# Mutational analysis of a nanobody directed at ApaG

An arginine stood out from a β-strand of the Co2+/Mg2+ efflux protein ApaG of Marinagarivorans algicola, placing a positive charge among the small and hydrophobic residues of the site studied here. All structures and outcomes described were computed predictions, and none was measured.

ApaG target: MSDPTSAKDETTALSQAVTVSVQTRFLAEQSQPRANRFVYSYEITISNNSLVPVQLLHRHWLITEEADAPHPPSTQKVDGPGVIGQQPVIQPQQHYRYASGAVITTPIGTMTGHYDMQTLEGLSFKVSIPTFALIQAHKLH

Starting nanobody: DVQLQESGGGLVQAGGSLRLSCAASGSDIRFFTTGWWRQAPGKEREFVARITIGGNIELADSVKGRFTISIDSAENTLALQMNRLKPEDTAVYYCFADLLRDYWGQGTQVTVSS

Folding the sequences together gives this model.
Amino acid sequence: MSDPTSAKDETTALSQAVTVSVQTRFLAEQSQPRANRFVYSYEITISNNSLVPVQLLHRHWLITEEADAPHPPSTQKVDGPGVIGQQPVIQPQQHYRYASGAVITTPIGTMTGHYDMQTLEGLSFKVSIPTFALIQAHKLH
Amino acid sequence: DVQLQESGGGLVQAGGSLRLSCAASGSDIRFFTTGWWRQAPGKEREFVARITIGGNIELADSVKGRFTISIDSAENTLALQMNRLKPEDTAVYYCFADLLRDYWGQGTQVTVSS
Repeated sequence: MSDPTSAKDETTALSQAVTVSVQTRFLAEQSQPRANRFVYSYEITISNNSLVPVQLLHRHWLITEEADAPHPPSTQKVDGPGVIGQQPVIQPQQHYRYASGAVITTPIGTMTGHYDMQTLEGLSFKVSIPTFALIQAHKLH
Repeated sequence: DVQLQESGGGLVQAGGSLRLSCAASGSDIRFFTTGWWRQAPGKEREFVARITIGGNIELADSVKGRFTISIDSAENTLALQMNRLKPEDTAVYYCFADLLRDYWGQGTQVTVSS
């Protein structure tokens, strides 16, 4: 049996070596602000800076919408297998990029979450997704 | 809840054409990344075509130049026009939609005879 501390060190190292960056864009043509519909795309880049192939198995999202009276703040969770219908294997020193979207009912929200990942030999680990805002660029000021 | 229903599959001779449709209910299909996947007997499901939420079209290399994907907003449907069909295009074709959650249709069979 391997040392439990050694296994924890391996998963921690993997979780730190697989990094996630996100870019968002407000989709004005798909949005209807007067009907409380704000649509954003997000483009995710997952970089495998480890020495082993890793496979993305599940995504876990937490979406928070800020209050916009009379609408209260809200939170929802979304969990599912893969991303955009895929469970990609990301080779060492390579990346995987995909785009998807979110619809919120107030002008401002956030997303955060994680991916469940696994090495091809079956070692499971989590990769955090940095919290990012769903906000129109001109409202950043 | 979003539901997807495919139609338009069938038997066609090699070199022929088919048009698949995917009717969406429960939400406006324009708000999703949508697409088509297929699965031949004994094989893994494979990507065919998609329209991302921002409007970009992506096609698998094996179908470029032969297949066209489009949305009919008035009918709330996603379409796949398949031209110059080959026996290797034989598969069950699945409609797919993604907006945080993913949704799949039940599939429609396409069979291309030589």

Residues were numbered sequentially along each chain, without an antibody scheme. Initially, that arginine, target Arg59, formed salt bridges with Asp98 and Asp102 in CDR3, the binder's third complementarity-determining loop. Each mutant was made from and compared with the parent sequence, the best design at that point.

## Arginine 101 to lysine

Changing arginine 101 to lysine in CDR3 was predicted to be tolerated. Arginine had hydrogen-bonded to the target's Lys77 backbone and rested against Val78, whereas lysine only grazed target Arg59 and Val78. New contacts elsewhere, including a hydrogen bond from binder Arg50 to target Gln86, may have compensated. The parent sequence was kept.

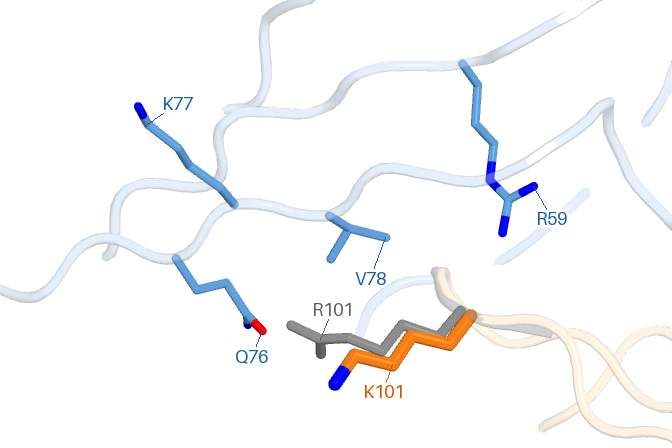
Arginine 101 to lysine, with the old side chain gray, the new one orange, and target Arg59, Gln76, Lys77 and Val78 blue. In every panel, a dashed line is a polar contact in that particular model; a bond that most other predictions lack is treated as absent in the text.

## Phenylalanine 96 to aspartate and leucine 99 to glutamine

Together, phenylalanine 96 to aspartate and leucine 99 to glutamine were predicted to be severely damaging. The original CDR3 residues had covered target Ile84 and Gly85, and Gly101 to Val103, respectively. The mutant could not be placed reliably, perhaps because a charge now faced a nonpolar patch.

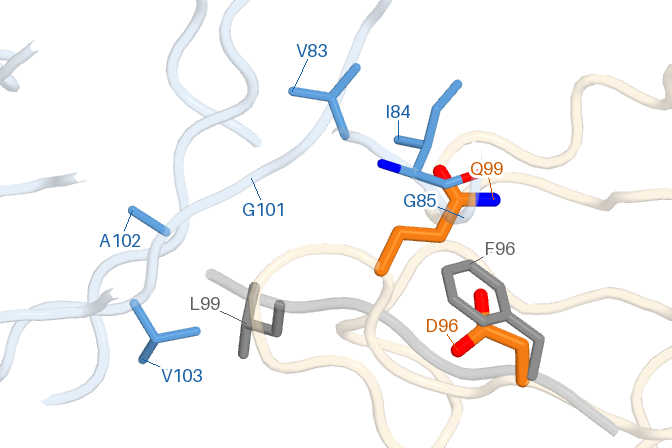
Phenylalanine 96 to aspartate and leucine 99 to glutamine, overlaid on the parent pose near target Ile84, Gly85 and Val103.

## Aspartate 102 to proline

Mutating aspartate 102 to proline left predicted binding essentially unchanged. The salt bridge to target Arg59 gave way to packing against Gly80 and Pro81, suggesting that nonpolar contact could replace this charge pair. The mutation was not adopted.

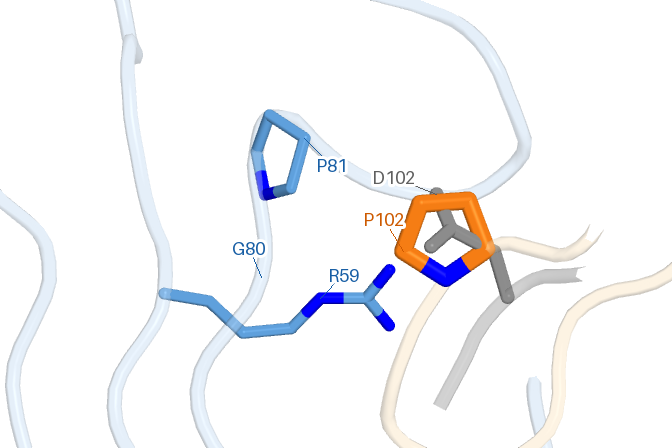
Aspartate 102 to proline, with target Arg59, Gly80 and Pro81.

## Glycine 54 to serine

In CDR2, glycine 54 to serine was computed to be neutral and was not retained. Glycine had merely brushed target Arg25, while serine hydrogen-bonded to target Ser41. Such a bond may gain little when it replaces bonds to water.

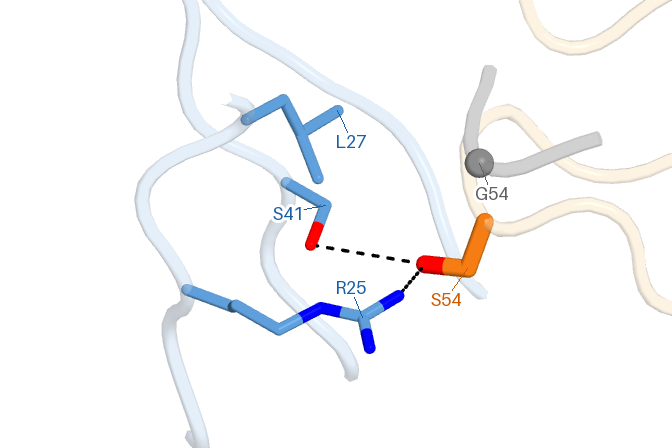
Glycine 54 to serine, with target Arg25, Leu27 and Ser41.

## Phenylalanine 96 to methionine and leucine 100 to lysine

Predicted binding was far weaker with phenylalanine 96 to methionine and leucine 100 to lysine. Binder Phe96 had lain on target Ile84 and Gly85, and binder Leu100 among target Ile63, Val78, Ala102 and Met111. No dependable complex emerged. Burying lysine in that hydrophobic cluster was a plausible cause, although neither mutation was tested alone.

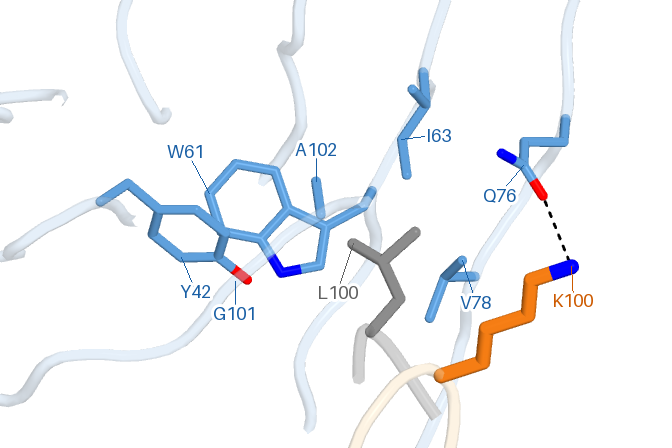
Leucine 100 to lysine, with target Trp61, Ile63, Val78 and Ala102.

## Threonine 33 to arginine and arginine 101 to lysine

The mutant combining threonine 33 to arginine with arginine 101 to lysine was greatly inferior by the score, and its placement was uncertain. Because the lysine had been tolerated alone, suspicion fell on position 33 in CDR1. Threonine there had just reached target Ala99 and Ser100, where a long, charged side chain may not have fitted.

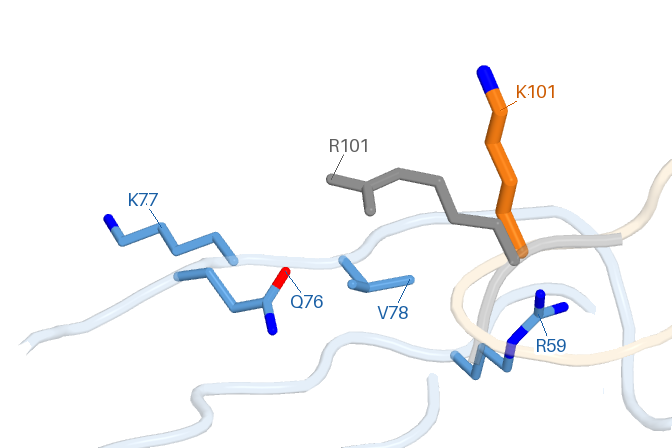
Arginine 101 to lysine, overlaid on the parent pose near target Arg59, Lys77 and Val78.

## Phenylalanine 31 to threonine

The CDR1 mutation phenylalanine 31 to threonine was predicted to boost binding. The ring had contacted target Gln30 and Arg37; threonine kept Gln30 and exchanged Arg37 for Val39. Binder Thr33 also gained contact with target Ile84, and binder Arg50 bonded to target Gln86, although binder Ile53 lost its backbone hydrogen bond to target Gln30. The smaller residue may have let the loops settle more comfortably. This mutant became the parent sequence.

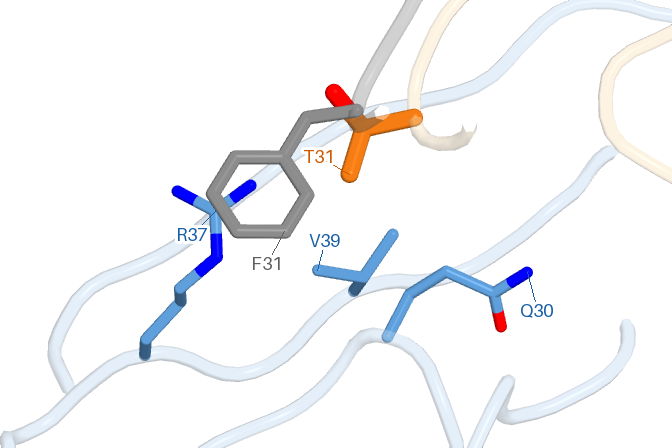
Phenylalanine 31 to threonine, with target Gln30, Arg37 and Val39.

## Aspartate 98 to leucine and leucine 99 to methionine

Pairing aspartate 98 to leucine with leucine 99 to methionine was computed to be highly unfavorable. Methionine preserved the contacts with target Gly101 to Val103. Binder Leu98 still touched target Ile84, but could form neither the salt bridge to Arg59 nor the hydrogen bond to Ser100. These polar losses offered the likelier explanation, without excluding a cost from methionine.

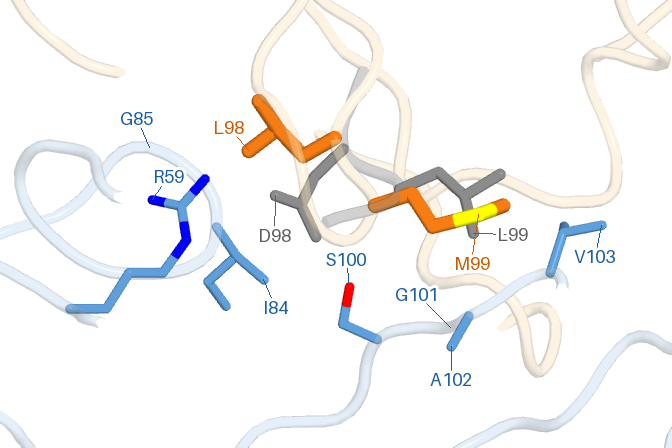
Aspartate 98 to leucine and leucine 99 to methionine, with target Arg59, Ile84, Ser100 and Val103.

## Threonine 33 to tyrosine

Changing threonine 33 to tyrosine was predicted to diminish binding. Threonine had contacted the target's Ile84 and bonded to its Ala99 backbone; tyrosine instead lay along target Ala99 to Gly101, bonding to the Ser100 backbone. Despite gains elsewhere, binder Trp37 and Arg50 lost their packing against target Gly85 and Ile84, respectively, suggesting that the bulky ring displaced its neighbors.

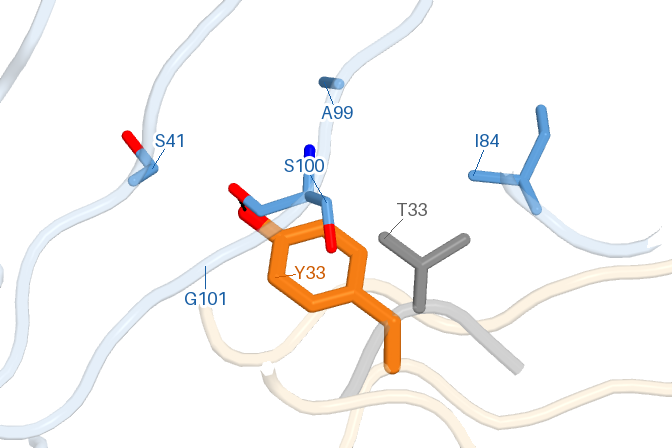
Threonine 33 to tyrosine, with target Ile84, Ala99, Ser100 and Gly101.

## Aspartate 98 to arginine

The charge reversal aspartate 98 to arginine made predicted binding much weaker. Aspartate had paired with target Arg59 and bonded to Ser100, whereas the mutant had no credible bound arrangement. Repulsion between the arginines was a reasonable inference.

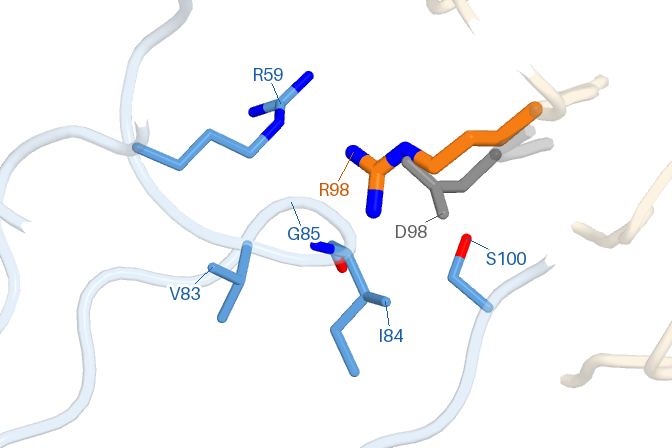
Aspartate 98 to arginine, with target Arg59, Ile84 and Ser100.

## Aspartate 98 to tryptophan and leucine 99 to arginine

With aspartate 98 to tryptophan and leucine 99 to arginine, the mutant was inferior by the score. Tryptophan gave up the salt bridge but lay against target Arg59, Val83 and Ile84, while binder Arg99 retained only target Val103. The ring's packing and a new salt bridge from binder Asp28 to target Arg37 may have softened the loss, which could not be assigned to either mutation.

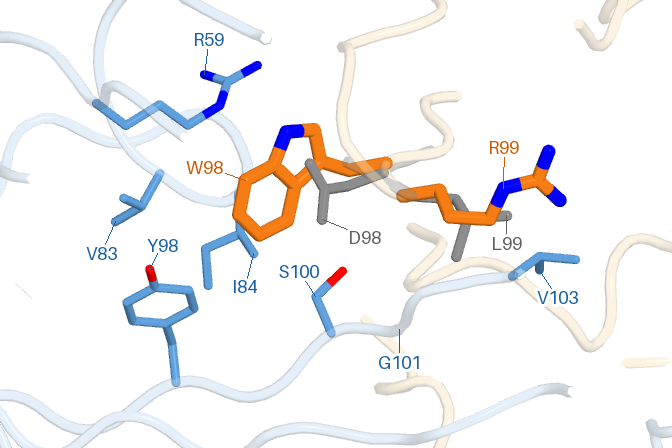
Aspartate 98 to tryptophan and leucine 99 to arginine, with target Arg59, Val83, Ile84 and Val103.

## Leucine 100 to proline

Leucine 100 to proline was predicted to be tolerated. Proline kept the backbone hydrogen bond to target Arg59 and the packing against Ile63, Val78 and Ala102, adding Trp61. A compact nonpolar ring apparently served this cluster as well as leucine. The parent sequence stayed unchanged.

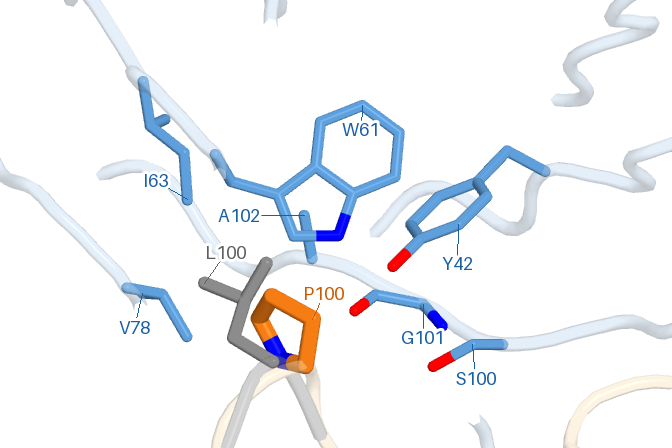
Leucine 100 to proline, with target Trp61, Ile63, Val78 and Ala102.

## Leucine 99 to tyrosine

Mutating leucine 99 to tyrosine was predicted to be strongly damaging. Tyrosine nevertheless maintained contact with target Gly101 to Val103 and added a hydrogen bond to the Val103 backbone. The contacts did not explain the result, although the ring may have been too bulky.

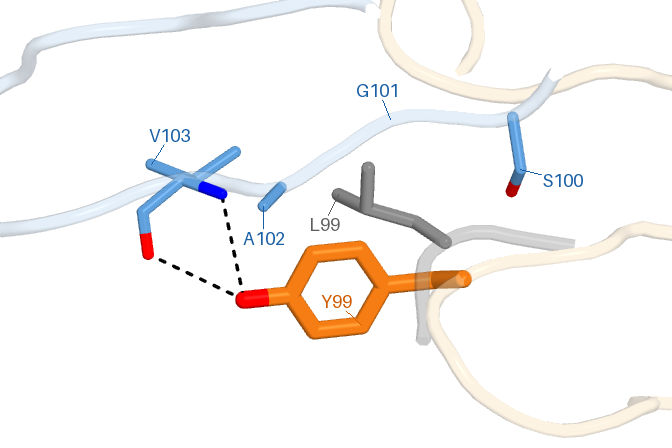
Leucine 99 to tyrosine, with target Gly101, Ala102 and Val103.

## Glycine 54 to leucine and leucine 100 to proline

Combining glycine 54 to leucine with leucine 100 to proline was computed to be favorable. Binder Leu54 reached target Ser41, Glu43 and Ala99, a surface glycine had left uncovered, while binder Pro100 held on to target Arg59, Ile63 and Val78. Since proline alone had been neutral, the added CDR2 packing probably supplied the gain. Both mutations entered the parent sequence.

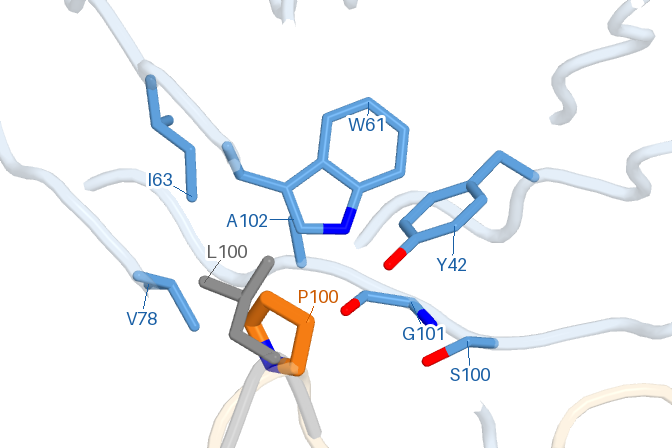
Leucine 100 to proline, with target Tyr42, Trp61, Ile63 and Val78.

## Arginine 30 to aspartate and leucine 99 to proline

Arginine 30 to aspartate with leucine 99 to proline was predicted to diminish binding sharply. In CDR1, either residue at position 30 only skimmed target Gln30. Binder Pro99 kept target Gly101 but lost Ala102 and Val103, and binder Asp98 lost its hydrogen bond to target Ser100. Consecutive prolines may have distorted CDR3, though the mutations were not separated.

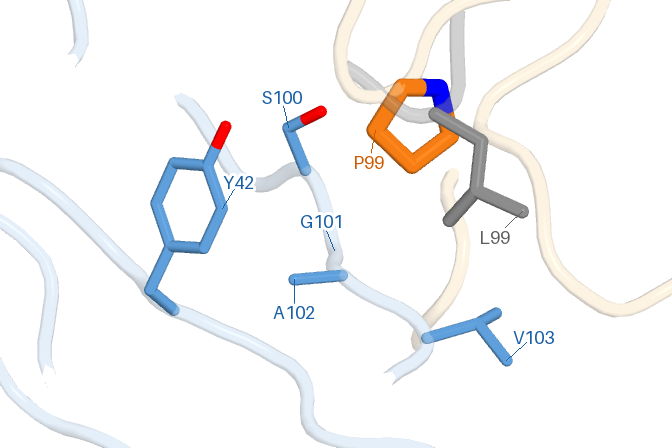
Leucine 99 to proline, with target Ser100, Gly101, Ala102 and Val103.

## Leucine 99 to glutamine

On its own, leucine 99 to glutamine was predicted to be advantageous and was carried forward. Glutamine retained target Val103 while giving up Gly101 and Ala102. However, target Ser100 gained packing from binder Thr33 and a backbone hydrogen bond from binder Asp98, and binder Arg30 settled against target Gln30. A flexible side chain may have let these residues approach more closely. The result also implicated aspartate 96 in the earlier double mutant, albeit in a different parent sequence.

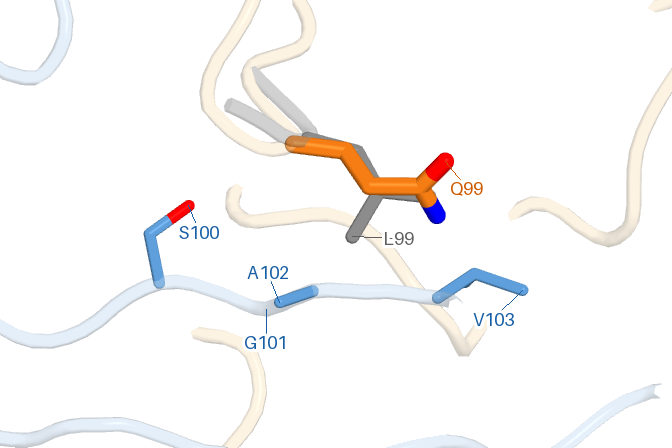
Leucine 99 to glutamine, with target Ser100, Gly101, Ala102 and Val103.

## Phenylalanine 96 to histidine and aspartate 102 to methionine

The mutant carrying phenylalanine 96 to histidine and aspartate 102 to methionine was comparable by the score and was not adopted. Histidine preserved the ring's contacts with target Ile84 and Gly85. Methionine traded the salt bridge for packing against target Arg59 and Val83 to Gly85, again suggesting that this charge pair was replaceable.

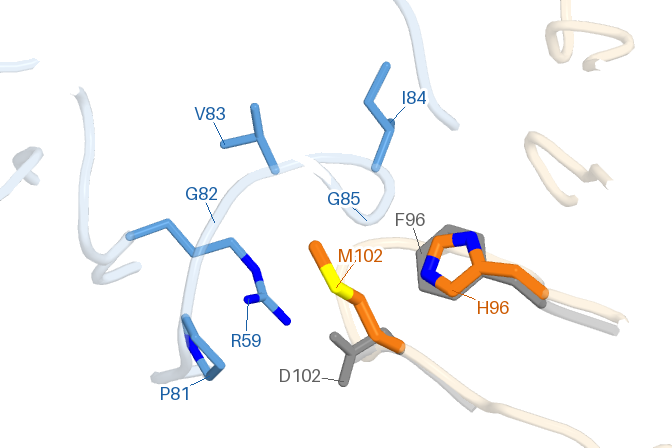
Phenylalanine 96 to histidine and aspartate 102 to methionine, with target Arg59, Val83, Ile84 and Gly85.

## The resulting design and the preferences of ApaG

The best design combined phenylalanine 31 to threonine, glycine 54 to leucine, leucine 99 to glutamine and leucine 100 to proline. It was far superior to the starting nanobody by the score, and its interface was predicted with confidence.

Final nanobody: DVQLQESGGGLVQAGGSLRLSCAASGSDIRTFTTGWWRQAPGKEREFVARITILGNIELADSVKGRFTISIDSAENTLALQMNRLKPEDTAVYYCFADQPRDYWGQGTQVTVSS

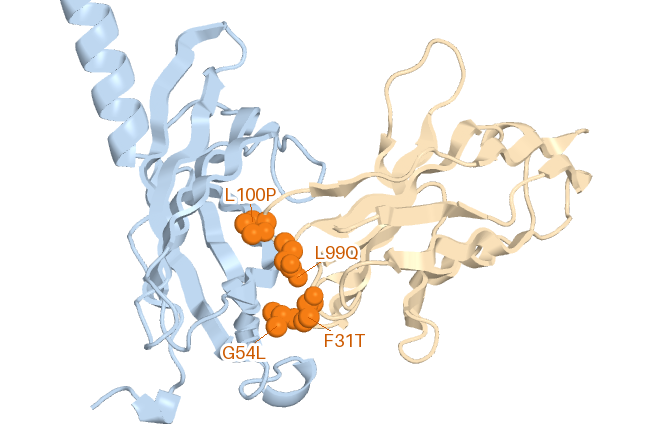
The final complex, with ApaG pale blue, the nanobody pale orange and the mutated side chains as orange spheres.

The predictions favored a binder anchored through CDR3. Aspartate was preferred at position 98, where it bonded to target Ser100, although its earlier salt bridge to Arg59 was absent from the final model. Position 100 suited nonpolar leucine or proline against target Ile63 and Val78. Position 96 suited a ring, which joined framework Trp37 over target Ile84 and Gly85, and glutamine did best at position 99. Outside CDR3, the models favored compact threonines at positions 31 and 33, with hydrophobic Ile53 and Leu54 covering target Ser41 and Ala99. Binder positions 101 and 102 accepted the substitutions tried.

The predictions argued most clearly against arginine at binder position 98 and tyrosine at 33 or 99. With less certainty, since the evidence came from paired mutations, they also disfavored charge at 33, 96 or 100, hydrophobic replacements at 98, and proline at 99.